Designing a minibinder for a gp53-like domain from Megamonas funiformis

An exposed edge of a beta sheet poses a mixed chemical problem. Its backbone offers hydrogen bonds at fixed spacing, while the side chains beside it can switch from oily to polar to charged over a short distance. The site on this gp53-like domain-containing protein from Megamonas funiformis had such an edge, with a pair of serines, a hydrophobic patch and an arginine nearby.

Target sequence: MCCYRILIISLGSNIGKLESNEYGYYWKLHNGIIMQFITGKSDASGFDKIQKIKYPIPFNNKIIGISISTWANGSRPAVADVIYQEITHTLTDITVLRNQREDIFESVAPRIILIGY

Starting minibinder, 72 residues: GKPPKGQRYTFYLNGETLTFTDDEAPAVEKEFEEMLKKYGDSKDEKIRKKIELLAFALIMYKMRKLQDKYLN

In silico complex, binder last:
């Protein structure tokens, strides 16, 4: 069975407690899957800003999938025009680049969900 | 021109990438449903990877929308 059915079963019937620390939120599921939820630092200056973002807990073996969105506190046009792109990742951190087509100085942040084990 | 409506999301699964905005999400869901209906039992690895990427992206998208609604 494909990856998405494993995710549905994990989310629906095998959810551990949502835990948190200074770096964000995480779920350690009984089947060994770890899901982590992170909001990176707001940035509003310069082009091509790079952030190295530590996960709440390390992954043990592998990251399976990553979701990144551009977030702002409040309504801001930049959430549609700024892309945070994954440059690289390890079992402990992810590095993202703020990428945009034109000069956008509005304050936005990357919101990241990682799933792995 | 005008930016697309809503947030832009990028999803990474096993070296594959998918990106879409909130306005594009209904079309992505339709594509997933059509792929699953037509090719759900396919053993072709390329087709399986596409279905898995769509499923992953849509599940994570819906989870993010629920998070935005209830948790901030």

Nothing was measured in a lab; the structures and outcomes all came from a model's predictions. In the starting design, the binder's first strand paired with target Ile66 and Ile68, while its second helix ran from target Tyr4 across to Arg111. Each mutant was made from the best design so far, the current lead, and compared with it.

Mutant 1. Y12P was predicted to weaken binding. Binder Tyr12, in the first strand, had formed a backbone hydrogen bond with target Ile66, rested against Ile66, Ile68 and Glu86, and hydrogen bonded to the Glu86 backbone. With proline there, the model could not place the binder reliably. Proline lacks both a backbone NH and a large aromatic ring, so it probably disrupted strand pairing and packing together. The starting design remained the current lead.

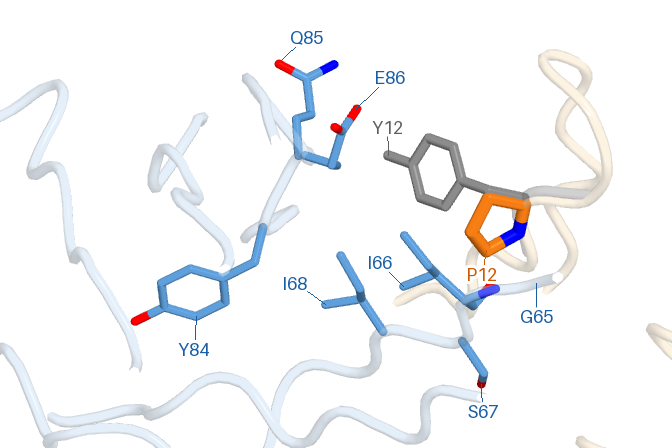
Y12P laid onto the earlier design's pose near target Ile66, Ile68 and Glu86, with the old side chain gray, the new one orange and target residues blue. Each close-up shows one of several predicted models, with close polar atoms joined by dashes; only those that persist from model to model count as bonds in the text.

Mutant 2. With G6R, L13F, Q67F and N72Q together, the modelled interface improved greatly. In the binder's second helix, Gln67 had only grazed target Phe37 and Ile113, whereas Phe67 settled against both and reached Ile38 and Arg111. At the binder's tail, Gln72 kept a backbone hydrogen bond to target Arg111 and added one to Tyr25. Binder Phe13 met target Ile64 as leucine had, and loop position 6 still just brushed Ala80. Elsewhere, binder Lys2 and Gln7 gained hydrogen bonds, while Arg8 lost its bond to target Ala80 and Met63 left target Leu11. An aromatic ring on a largely hydrophobic patch was a plausible source of the gain, but no edit was tested alone. All four were carried forward.

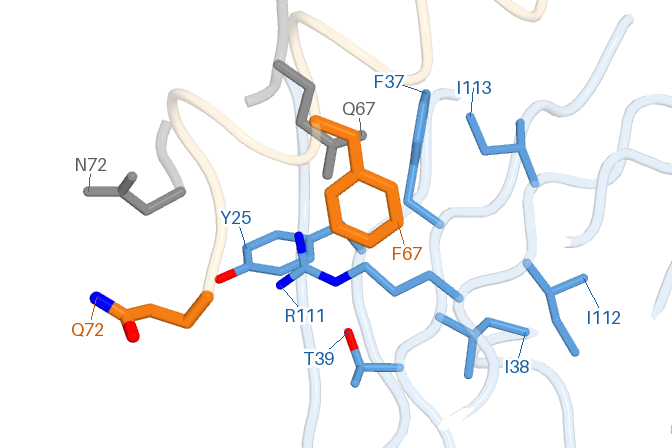
Q67F and N72Q beside target Tyr25, Phe37, Ile38, Arg111 and Ile113.

Mutant 3. Combining R8Y, Y12R, F56K and F67L made the design far less likely to bind, by the model. On the binder's strand, Arg8 had touched target Ile83 and Tyr12 had held the sheet edge. On its helix, Phe56 had covered target Gly65, Ile66 and Ile115, and Phe67 the patch around Phe37. The mutant had no dependable bound arrangement. Losing three aromatic rings and putting charges near oily surfaces may have been responsible, though the blame could not be divided. None of these edits was kept.

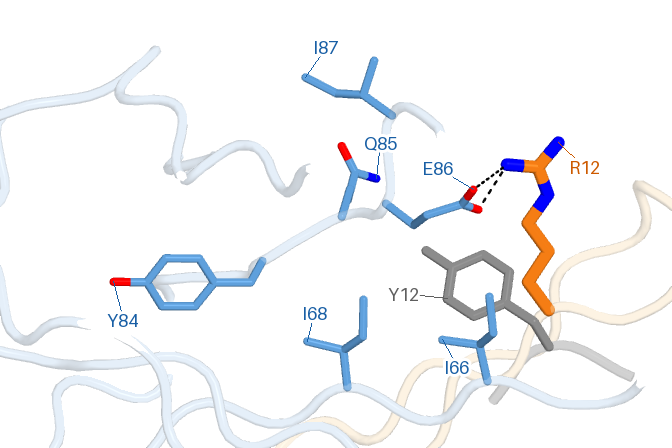
Y12R with target Ile66, Ile68 and Glu86.

Mutant 4. The modelled interface deteriorated with K2L. Lys2, in the binder's opening loop, had made a backbone hydrogen bond to target Ser75, and leucine found no lasting contact. The loop may have shifted, since leucine has the same backbone groups as lysine, but that bond need not have been the cause. Lysine stayed.

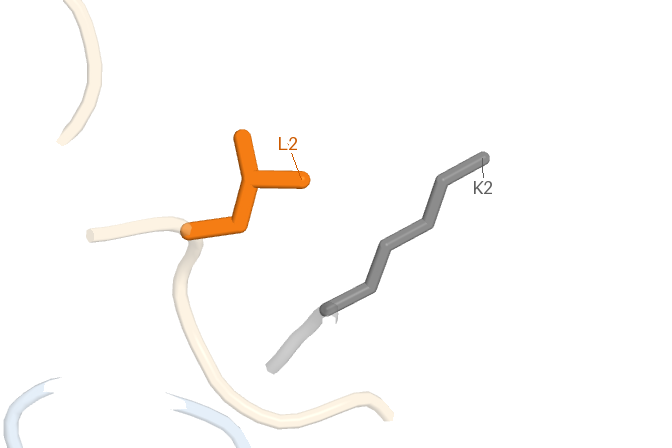
K2L with the old binder laid onto the new pose and no target residue near enough to draw.

Mutant 5. G40R lowered the predicted chance of binding and was dropped. Neither glycine nor arginine at this binder loop position made steady contact with the target, so the contacts did not explain the result. Glycine can adopt backbone angles that strain other residues, and the loop may have relied on that freedom.

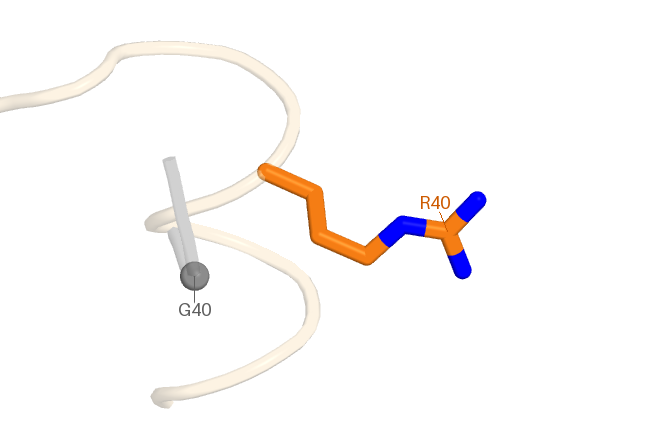
G40R, too far from the target for any of its residues to be drawn, with the old binder laid onto the new pose.

Mutant 6. R64K was predicted to strengthen binding. Arg64, in the binder's second helix, had hydrogen bonded to target Ser69 and the Arg111 backbone, but its positive charge sat close to that of Arg111. Lysine kept both bonds and lay against target Ser67, Ile68, Ser69 and Ile113. Although still positive, it no longer crowded the target's charge, which probably eased repulsion. The gain came even though the binder's opening loop lost contacts, including the bond from Lys2 to target Ser75. This mutant became the current lead.

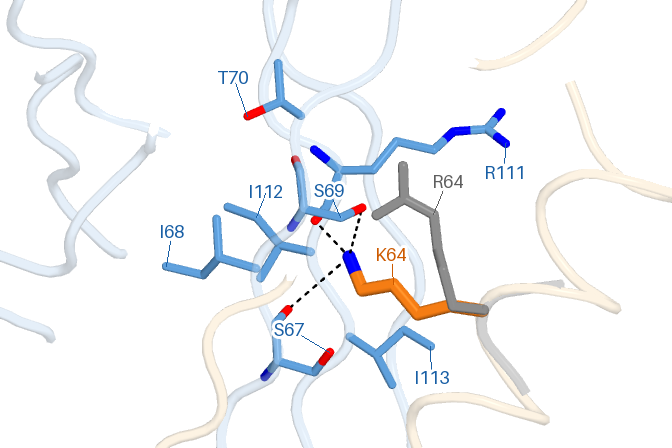
R64K among target Ser67, Ile68, Ser69, Arg111 and Ile113.

Mutant 7. T10R, F11E, F56W and K62M jointly weakened predicted binding. The binder adopted a different pose, in which strand position 10 lost its backbone pairing with target Ile68 and position 11 no longer covered Ser67. In the binder's helix, Trp56 met target Ile64 and Ile115 instead of Gly65, and Met62 reached Leu29 where lysine had had no partner. The new hydrophobic contacts apparently did not make up for the loosened strand, but no single edit could be blamed. The set was discarded.

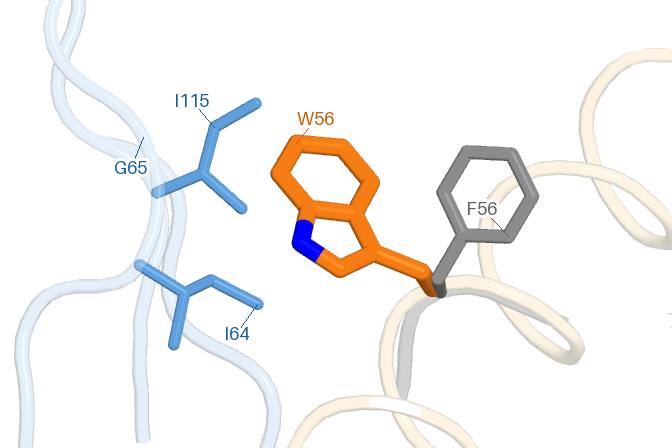
F56W near target Ile64, Gly65 and Ile115, with the old binder laid onto the new pose.

Mutant 8. By the model, K64L left the design less likely to bind. Binder Leu64 touched target Ser67, Arg111 and Ile113, but its hydrocarbon side chain could not replace lysine's hydrogen bonds to Ser69 and the Arg111 backbone. Contacts regained by binder Pro4 and Gln7 did not compensate. Removing the charge was not enough, which suggested that this spot called for a polar partner. The current lead was unchanged.

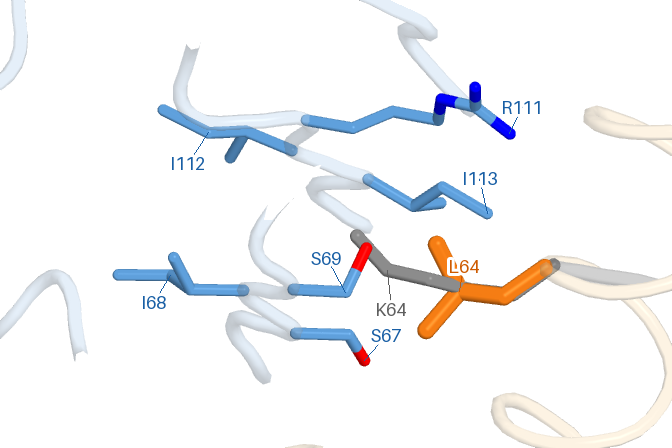
K64L beside target Ser67, Ser69, Arg111 and Ile113.

Mutant 9. F56A caused the modelled interface to deteriorate. The ring of binder Phe56 had lain over target Gly65, and alanine made no steady contact. Glycine leaves a low spot on a sheet that a large, flat side chain can fill, and a methyl group was probably too short to do so. New contacts elsewhere, including backbone pairing between binder Asn14 and target Ile64, did not offset the loss. Phenylalanine was retained.

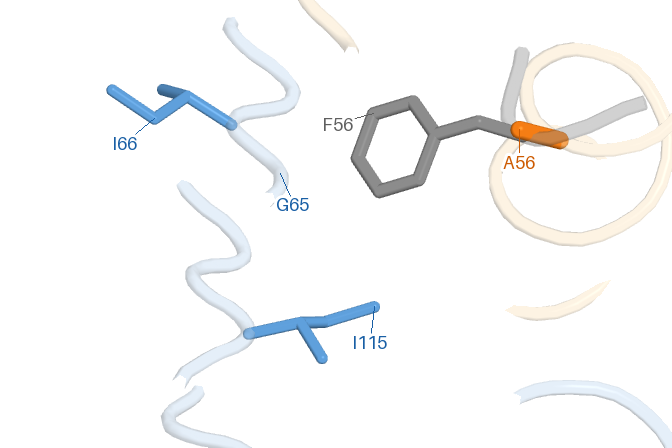
F56A with target Gly65, Ile66 and Ile115.

Mutant 10. K64H was predicted to strengthen binding by a large margin. Binder His64 kept lysine's packing partners and its hydrogen bond to target Ser69. It gave up the bond to the Arg111 backbone and instead bonded to both the side chain and backbone of Ser67. Histidine is compact, usually neutral, and able to donate and accept hydrogen bonds, which likely suited two serines beside an arginine. Elsewhere, binder Gln7 traded a bond to target Ser69 for contact with Trp71, and binder Tyr12 lost touch with Ile68. This mutant took over as the current lead.

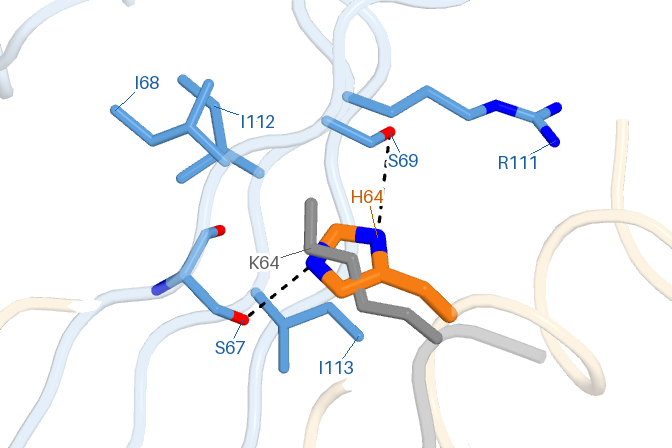
K64H among target Ser67, Ile68, Ser69, Arg111 and Ile113.

Mutant 11. R8V left predicted binding about the same. At this position in the binder's strand, valine preserved the backbone pairing with target Thr70 and the packing against Ala80 and Ile83. Arginine's hydrogen bond to the Ala80 backbone disappeared, as did the contact between binder Gln7 and target Trp71, so neither seemed essential. The edit was not adopted.

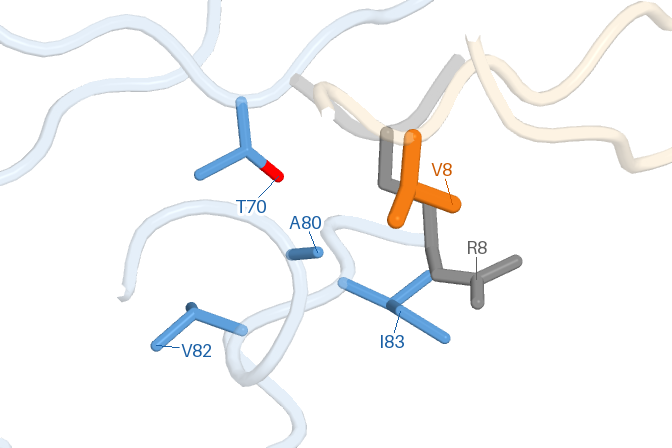
R8V near target Thr70, Ala80 and Ile83.

Mutant 12. With R8P, the modelled interface held roughly steady. Binder Pro8 lost the side-chain bond to target Ala80 but kept the backbone bond with Thr70 and nestled against Thr70, Val79, Ala80 and Ile83. Binder Gln7 also touched Thr70. Proline can still accept a hydrogen bond through its carbonyl, which may explain why it was tolerated here and not at position 12. The current lead kept Arg8.

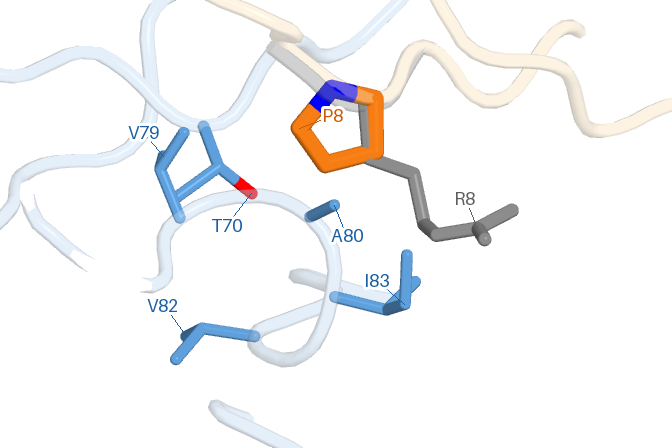
R8P beside target Thr70, Val79, Ala80 and Ile83.

Mutant 13. The design was about as likely to bind after A55R, by the model. Ala55, in the binder's second helix, had touched target Tyr4, while arginine found no stable partner. Either that small contact mattered little or a new one between binder Gln7 and target Thr70 balanced it. Alanine stayed.

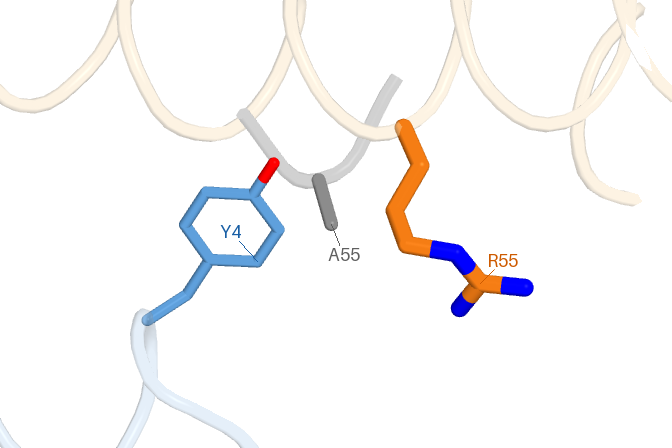
A55R with target Tyr4.

Mutant 14. Q72I made no clear difference to predicted binding and was set aside. The binder's last residue kept its backbone hydrogen bond to target Tyr25 and lost the one to Arg111. Because it engaged the target through its backbone, the choice of side chain probably mattered little.

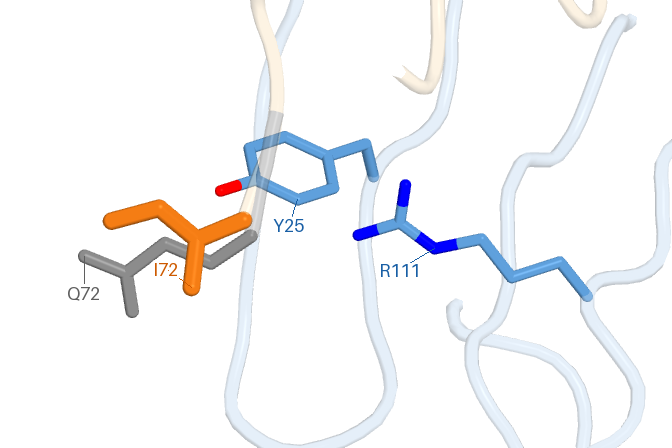
Q72I near target Tyr25 and Arg111.

Mutant 15. The modelled interface was essentially unchanged by K5L. Binder Lys5 had hydrogen bonded to the backbone of target Ala72, and leucine made no persistent contact. A bond from a flexible loop lysine competes with water and may have been worth little. The edit was not carried forward.

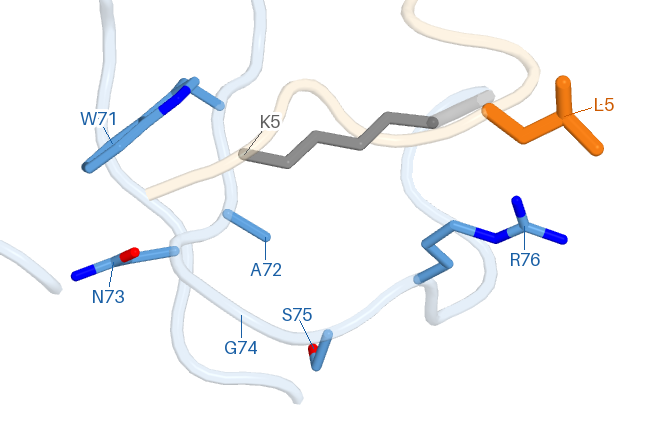
K5L alongside target residues Trp71 to Arg76, including Ala72.

Mutant 16. F56L was predicted to weaken binding. Binder Phe56 had covered target Gly65 and Ile66, whereas leucine only skimmed Tyr4, Leu7 and Gly65. Elsewhere, binder Glu52 gained contact with target Tyr4, and binder Gln7 left Trp71. Taken with the alanine result, this suggested that hydrophobicity alone was insufficient and that the ring's reach and flat face mattered. Phe56 remained.

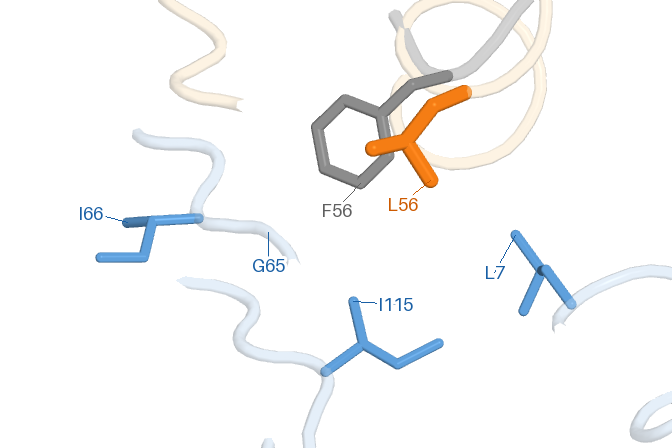
F56L with target Leu7, Gly65, Ile66 and Ile115.

The best design overall was mutant 10, which carried G6R, L13F, R64H, Q67F and N72Q relative to the start. It was predicted to be far more likely to bind than the starting design, and the model was confident in its interface.

Final sequence: GKPPKRQRYTFYFNGETLTFTDDEAPAVEKEFEEMLKKYGDSKDEKIRKKIELLAFALIMYKMHKLFDKYLQ

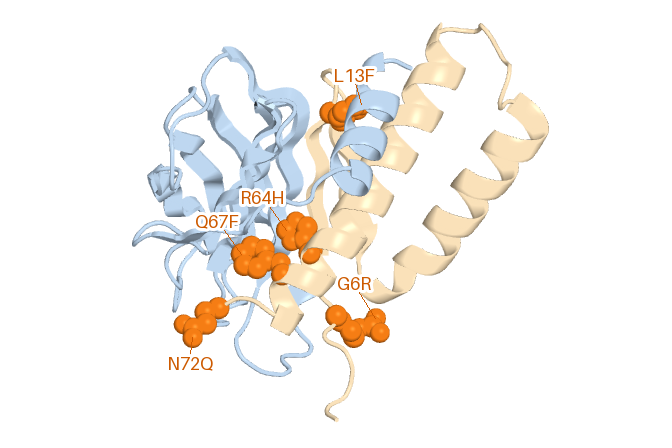
The whole final complex, with the target pale blue, the binder pale orange and side chains that differ from the start as orange spheres.

The predictions favored a binder that extended the target's sheet, pairing its backbone at positions 8, 10 and 12 with target Thr70, Ile68 and Ile66. Position 8 accepted arginine, valine or proline, while Tyr12 added aromatic packing and a hydrogen bond to target Glu86. On the binder's helix, they favored Phe56 over target Gly65 and a compact hydrogen bonding residue at position 64, facing Ser67 and Ser69, where histidine did best of those tried. Binder Phe67 covered the hydrophobic patch at target Phe37 and Ile113, though its share of the gain was never isolated, and binder Asp68 held a salt bridge to Arg111 that no edit tested. Positions 5, 55 and 72 each tolerated the one replacement tried.

The predictions argued against proline at binder position 12, smaller side chains at 56, and either arginine or a purely oily residue at 64. They also disfavored the combinations that put new charges into strand positions 10 to 12 and, for less clear reasons, the loop edits K2L and G40R.